Tuning a nanobody against ribosomal protein uS8

The target is small ribosomal subunit protein uS8: MNSTGIMVRMNVLADALKSINNAEKRGKRQVLIRPCSKVIVRFLTVMMKHGYIGEFEIIDDHRAGKIVVNLTGRLNKCGVISPRFDLQLKDLEKWQNNLLPSRQFGFIVLTTSAGIMDHEEARRKHTGGKILGFFF

The starting binder is a 120-residue nanobody: QVQLQESGGGLVQPGGSLRLSCAASGSFRSILIMGWYRQAPGKQREQVATIFVAGSTEYADSVKGRFTISRDNAKNTVYLQMNSLKPEDTAVYYCNAQLATRRNDFIESWGQGTQVTVSS

The two are predicted to dock like this:
Amino acid sequence: MNSTGIMVRMNVLADALKSINNAEKRGKRQVLIRPCSKVIVRFLTVMMKHGYIGEFEIIDDHRAGKIVVNLTGRLNKCGVISPRFDLQLKDLEKWQNNLLPSRQFGFIVLTTSAGIMDHEEARRKHTGGKILGFFF
Amino acid sequence: QVQLQESGGGLVQPGGSLRLSCAASGSFRSILIMGWYRQAPGKQREQVATIFVAGSTEYADSVKGRFTISRDNAKNTVYLQMNSLKPEDTAVYYCNAQLATRRNDFIESWGQGTQVTVSS
């Protein structure tokens, strides 16, 4: 039910990351994500690359798909940043300092012309992009 | 545990100016995004202006050139300077902030709103 003047925007990535947060907080070993989307899969791939989640499996359910994510207990928090806006590399350090808990932990995930990647890869490739979210 | 306090609304003639303020207080580590939204009667709430932690800004097309968002980091306060006001700007203006808490939660907070009325 929409309240007057406020629309709750459906955001499948935000919902998926919320489910992962909740499952990790409760100590679960797996979480089911639906629907499956390319953005969700790419975000999860970055998280898995850095060892914050385990492997995940995409299940064709003849609908929008599902993802089973294995959880390692290493993830403290993940989330989406909205609204999206263009981030120049020169501003990345300020975002790291204000968003992530320390220099040692965490990643900002960006969507760039070269794909979805973490902020360290974006620096190496000298590309800016739009912030999608973070994990740590 | 985070509060946003708006001020500066009121009644103004077309062509006039108002300056809105929104101060954030409470238990937080950093403010990533602050901005202003507005809602006229019977309309959906819409973005007006946003300022990001690194200093970039974004505006709704309907207010570009007339409104300016700015920030005082020492006071955790965002301002909206509204010039050349039109009756169409009449609305309740809400402050919004997205913050990292001291417990490393990422949260969104809204102010209570302040009425801006532009009438001839």

The site on the target spans a helix bearing Asp91, Lys94, Trp95, Asn98 and Leu99, a loop from Ile81 to Asp86, and strand residues including Lys77, Phe134 and Phe136. Of the nanobody's three binding loops, CDR1 meets the helix, CDR2 bridges the helix and target loop, and CDR3 reaches that loop and the strands. Numbering is sequential along each chain, with no antibody scheme applied.

Every structure and outcome here comes from computation rather than measurement. Each trial alters the running best, which at first is the starting binder.

1. The change p.Ala100Met replaces a CDR3 alanine that only grazes target Asn98. Predicted binding afterwards is better than that of the running best. The methionine rests against target Phe134, and the pose shifts: binder Ile33 gains contact with target Ile81 and Phe85, while CDR1 loses some hydrogen bonds. The longer nonpolar side chain probably helps by reaching an aromatic surface that alanine cannot. The change is kept.

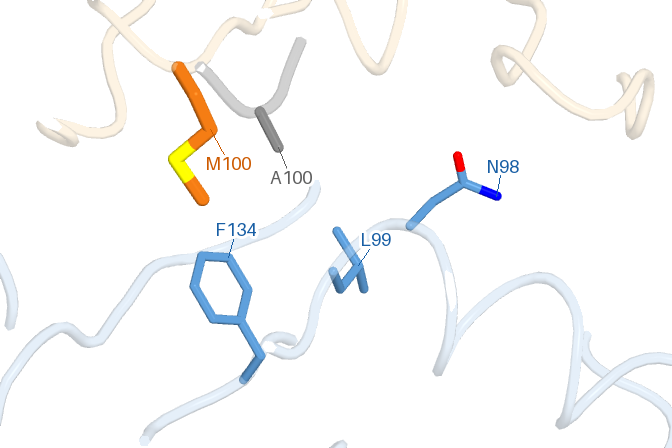
The p.Ala100Met change, with the old side chain in gray, the new one in orange, and target Asn98, Leu99 and Phe134 in blue. Here and below, any dashes link polar atoms that lie close in one sampled model; a bond that most other predictions lack is treated as absent in the text.

2. In CDR3, p.Gln98Glu alters a glutamine that hydrogen-bonds to the backbone of target Ser82. Should the binder carry it, its affinity is predicted to fall sharply. The variant cannot be placed reliably on the target, so its contacts are unknown. Glutamate has much the same shape but adds a charge and cannot donate a hydrogen bond, which may be what this backbone requires. Gln98 stays.

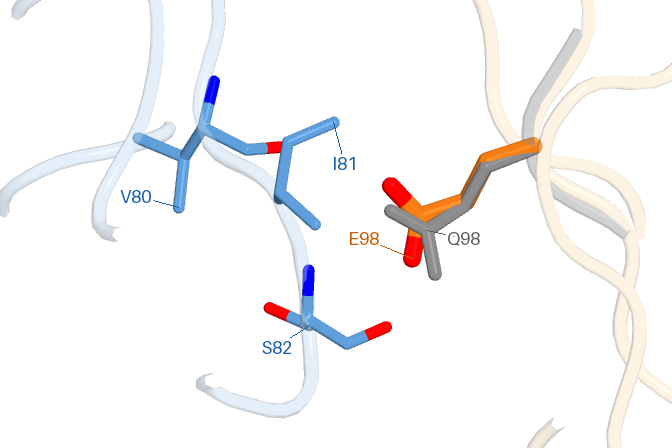
The p.Gln98Glu variant laid onto the earlier pose, beside target Val80, Ile81 and Ser82.

3. Two CDR3 changes come together, p.Asn104Asp and p.Phe106Tyr. The asparagine makes a backbone hydrogen bond with target Lys77, and the phenylalanine lies against target Ile81 and Phe134. The variant's modelled grip is tighter than before. Binder Asp104 now meets target Phe136, while Tyr106 keeps the old ring's partners and adds target Leu99. The pose shifts again, restoring CDR1 hydrogen bonds but giving up some contacts with the target loop. The wider ring contact and restored bonds may explain the gain, though this trial cannot separate the changes. Both are kept.

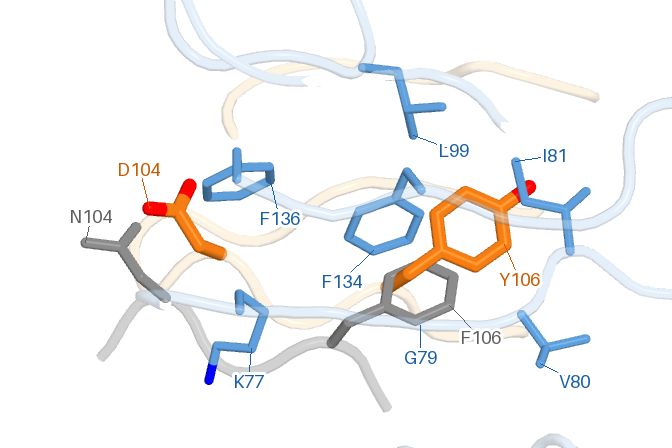
The p.Asn104Asp and p.Phe106Tyr changes with target Lys77, Ile81, Leu99, Phe134 and Phe136.

4. With p.Tyr106Glu, an acid replaces the binder ring that touches target Ile81, Leu99 and Phe134. In the prediction, the change seems to hurt badly. Of those partners the glutamate retains only Phe134, and binder Ile33 loses target Phe85. A charged group is probably a poor substitute for a broad ring on this oily patch. Tyr106 stays.

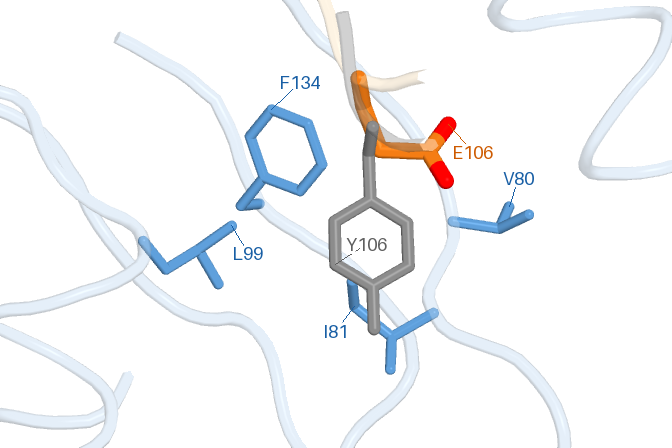
The p.Tyr106Glu change among target Val80, Ile81, Leu99 and Phe134.

5. Here p.Phe52Gly is examined, removing a CDR2 ring that lies against target Phe85 and Trp95. Predicted binding is enhanced by it. Glycine hardly reaches either residue, but binder Ser56 now contacts target Phe85 and hydrogen-bonds to the backbone of target Asp86. Binder Arg29 also gains a bond to the backbone of target Asn98. Removing the bulk plausibly lets the rest of CDR2 settle against the target loop. The change is carried forward.

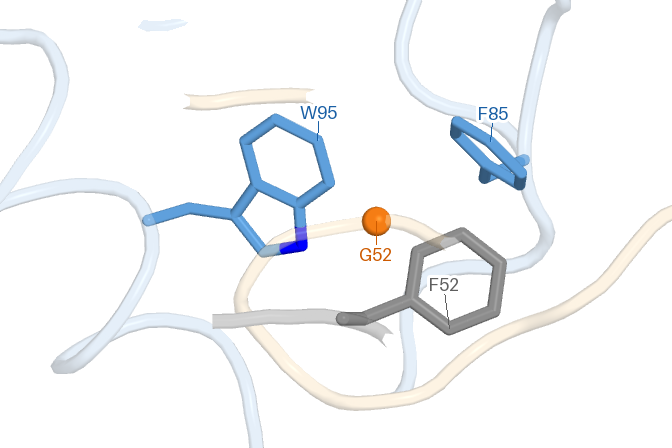
The p.Phe52Gly change beside target Phe85 and Trp95.

6. In CDR1, p.Leu32Glu replaces a leucine nestled against target Trp95, Asn98 and Leu99. Its computed effect on binding is strongly unfavorable. The glutamate still touches the latter two but loses the tryptophan. The likely cost is lost nonpolar packing, together with a charge partly shielded from water. Leu32 stays.

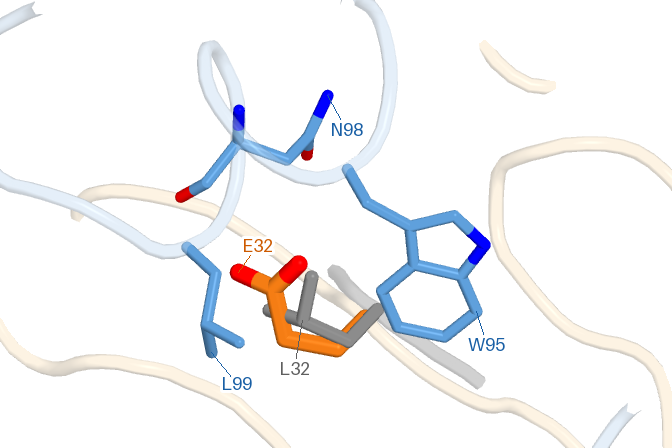
The p.Leu32Glu change with target Trp95, Asn98 and Leu99.

7. The change p.Tyr106Ile swaps the CDR3 tyrosine, now touching target Ile81 and Phe134, for a branched aliphatic residue. Predicted binding is worse than that of the running best. Isoleucine reaches only Phe134. Binder Met100 also loses target Phe136, and binder Arg29 its bond to target Asn98. Being hydrophobic is apparently not enough here, and the reach of a ring seems to matter. The change is dropped.

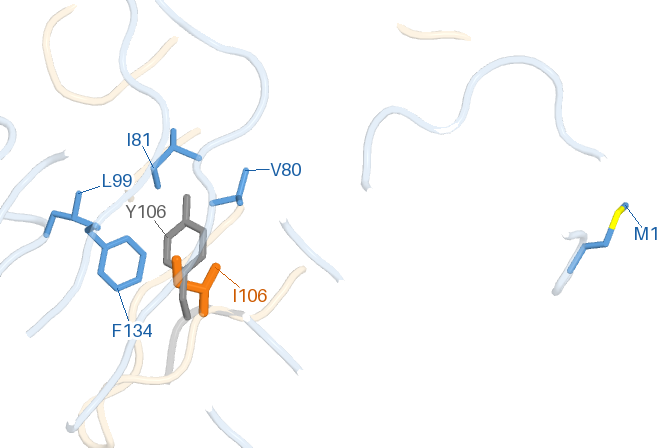
The p.Tyr106Ile change near target Val80, Ile81, Leu99 and Phe134.

8. This trial pairs p.Ser30Asp in CDR1 with p.Thr50Gly in CDR2. The serine touches target Asn98 and hydrogen-bonds to its backbone, while the threonine only brushes target Pro83 and Phe85. Should the binder carry both, its affinity is expected to fall steeply. The aspartate keeps the contact but not the bond, binder Arg29 loses its bond to the backbone of target Leu100, and the glycine just skims Phe85. Disrupted CDR1 hydrogen bonding is a plausible cause, but neither change is tested alone. Both are dropped.

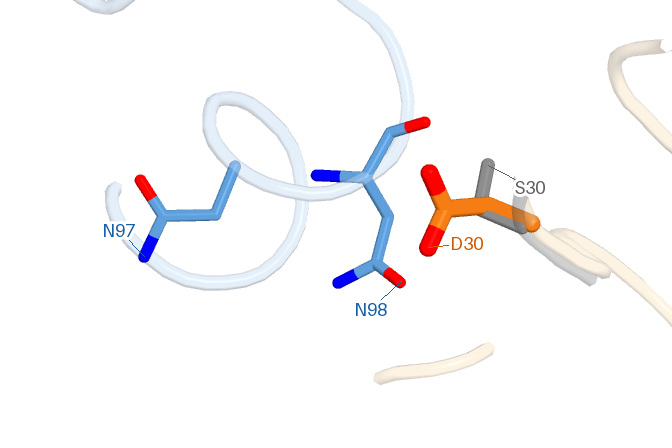
The p.Ser30Asp change beside target Asn97 and Asn98.

9. The change p.Gln98Glu returns on the updated running best, where the glutamine still bonds to the backbone of target Ser82. The variant's predicted grip is far looser than before. Again no trustworthy pose emerges, so contacts cannot explain the result, though the repeat fits a need for the neutral amide. Gln98 is retained.

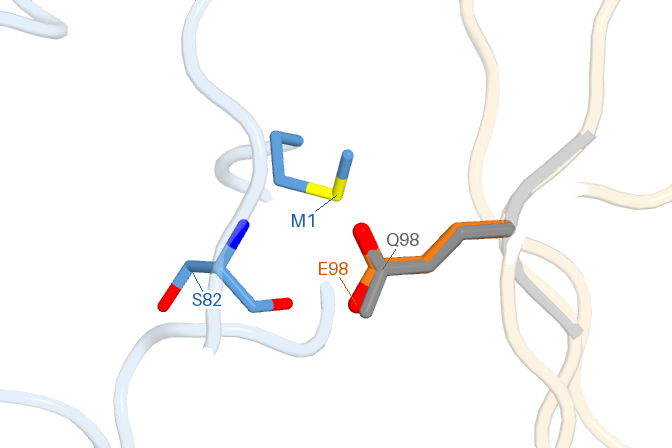
The p.Gln98Glu variant superimposed on the earlier pose, with target Met1 and Ser82.

10. In CDR1, p.Ile33Val trims a side chain that rests on target Phe85. In the model, the change seems to do essentially nothing for binding. Valine holds the same contact, and binder Ala54 picks up target Trp95. Either branched nonpolar residue appears to serve, and the running best keeps Ile33.

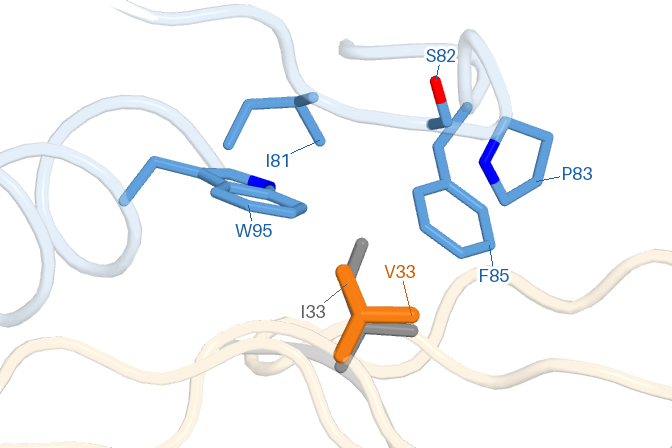
The p.Ile33Val change with target Ile81, Pro83, Phe85 and Trp95.

11. Here p.Ser56Arg is examined, at the CDR2 serine that touches target Phe85 and bonds to the backbone of target Asp86. Modelled binding is diminished by it. On the target, the arginine contacts Phe85 and Gln88 and forms a salt bridge with Asp91, but it loses the backbone bond and sits near positively charged Lys90. That loss and the repulsion probably outweigh the new bridge. Ser56 stays.

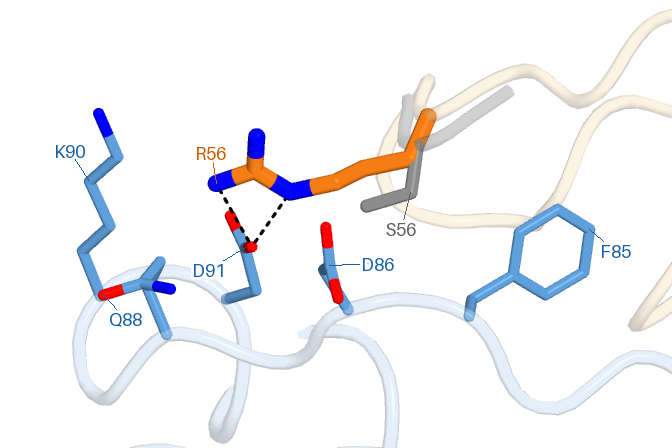
The p.Ser56Arg change among target Phe85, Asp86, Gln88, Lys90 and Asp91.

12. The change p.Glu108Asn neutralizes a CDR3 residue with no lasting target contact. Its predicted effect on binding is about null. Asparagine finds no stable partner either, which likely explains the indifference, although binder Arg29 loses its bond to target Asn98 and binder Glu58 leaves target Phe85. The change is not adopted.

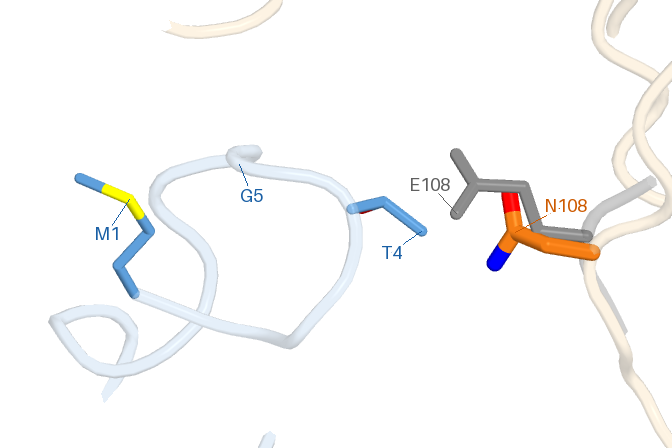
The p.Glu108Asn change with target Met1, Thr4 and Gly5.

13. With p.Gly52Glu, a side chain returns to the CDR2 position where glycine scarcely meets target Phe85 and Trp95. Computed binding is worse than that of the running best. Glutamate contacts both rings, but binder Ser56 loses its hold on target Phe85 and Asp86, and binder Arg29 its bond to target Asn98. These are the interactions gained when phenylalanine was removed, suggesting that bulk here, aromatic or acidic, obstructs more useful contacts. Gly52 stays.

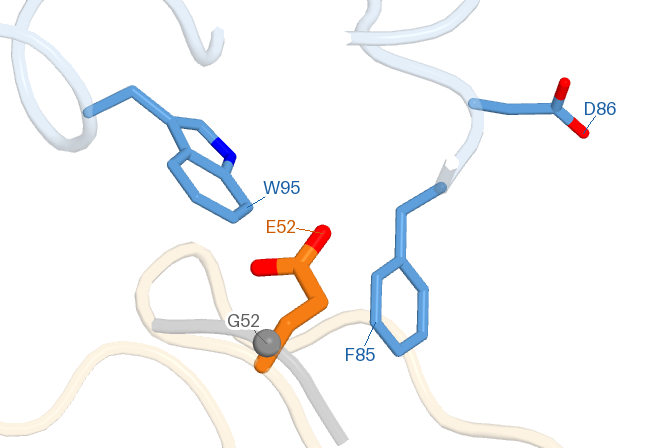
The p.Gly52Glu change beside target Phe85, Asp86 and Trp95.

14. The change p.Asp104Asn restores the original CDR3 residue where aspartate leans on target Phe136. Should the binder carry it, its predicted affinity holds roughly steady. Asparagine makes the same contact, so the charge seems unimportant. This points to the tyrosine as the likelier source of the gain in trial 3, although the binder has since changed at position 52. Asp104 remains.

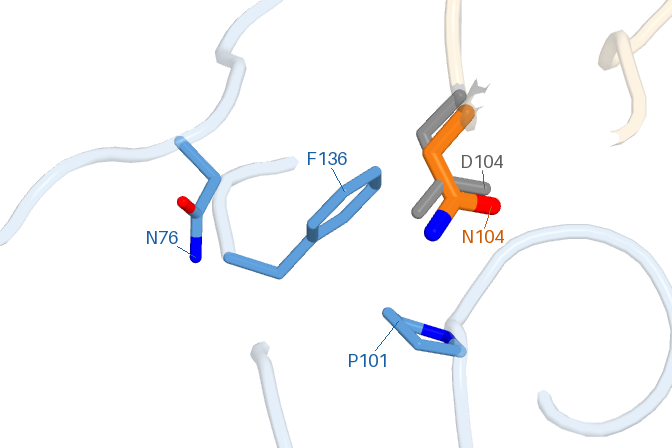
The p.Asp104Asn change with target Asn76, Pro101 and Phe136.

15. In CDR2, p.Thr57Val exchanges a hydroxyl for a methyl group on a residue that only skims target Phe85. The variant's modelled grip is about as tight as before. Valine is similarly peripheral, so polarity probably matters little here. The running best keeps Thr57.

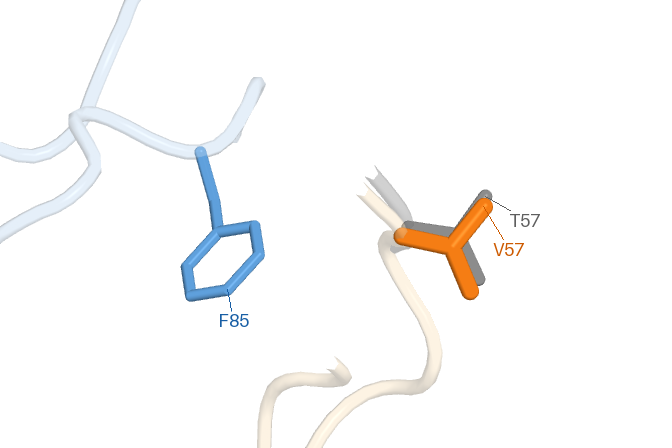
The p.Thr57Val change next to target Phe85.

16. The change p.Ala54Arg lengthens a CDR2 residue that sits against target Asp91 and Lys94. It seems to hurt predicted binding severely. No dependable placement is found, so the reason is conjecture: arginine may be too large for the space beside the helix, and the lysine may repel it despite the nearby aspartate. Ala54 stays.

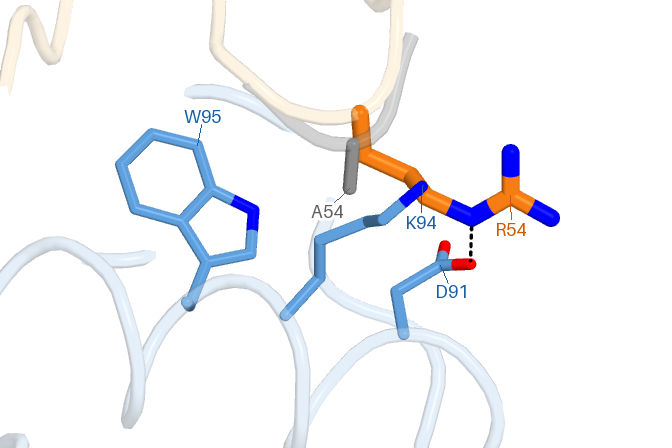
The p.Ala54Arg change with target Asp91, Lys94 and Trp95.

17. Here p.Asp105Lys is examined, reversing the charge of a CDR3 residue that forms a salt bridge with target Lys77. Predicted binding is diminished by it. The new lysine makes only glancing contact with Lys77, and trading an attractive pair for like charges is the probable cause. Asp105 stays.

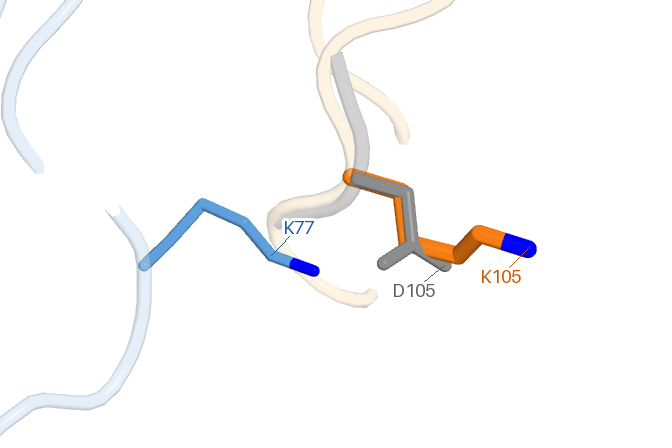
The p.Asp105Lys change beside target Lys77.

The overall best is the design from trial 5, which carries p.Phe52Gly, p.Ala100Met, p.Asn104Asp and p.Phe106Tyr. Its interface is modelled with confidence, and its predicted binding is far better than that of the starting binder.

Its sequence is: QVQLQESGGGLVQPGGSLRLSCAASGSFRSILIMGWYRQAPGKQREQVATIGVAGSTEYADSVKGRFTISRDNAKNTVYLQMNSLKPEDTAVYYCNAQLMTRRDDYIESWGQGTQVTVSS

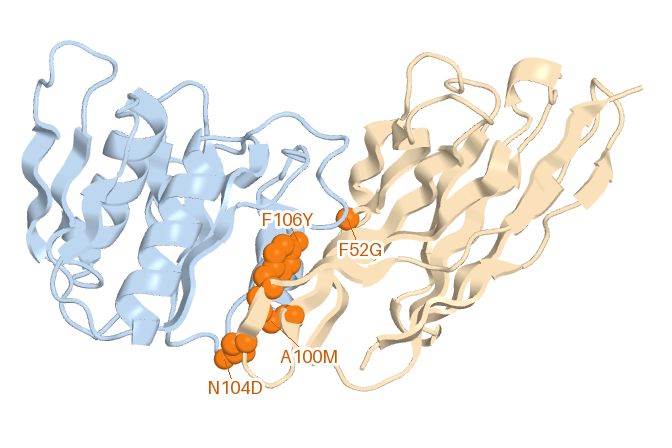
The whole final complex, with the target in pale blue, the binder in pale orange, and side chains that differ from the start as orange spheres.

The predictions favor a binder that covers this target's nonpolar surfaces with matching side chains. That means leucine at binder position 32 against target Trp95 and Leu99, methionine at 100 against target Leu99, Phe134 and Phe136, and an aromatic ring at 106, probably best as tyrosine, against target Ile81 and Phe134. At binder position 33, either isoleucine or valine suits target Phe85.

They also favor hydrogen bonds to the target's backbone: from binder Arg29 and Ser30 to the stretch from Asn98 to Leu100, from binder Ser56 to Asp86, and from binder Gln98 to Ser82. An acid at binder position 105 pairs with target Lys77. CDR2 fares best with small residues, namely glycine at 52, alanine at 54 and serine at 56, while binder positions 57, 104 and 108 tolerate the mild swaps tried.

The choices predicted to weaken binding are glutamate at binder positions 32, 52, 98 or 106, isoleucine at 106, arginine at 54 or 56, lysine at 105, and aspartate at 30 combined with glycine at 50. At position 52, the predictions favor leaving room over adding direct contact.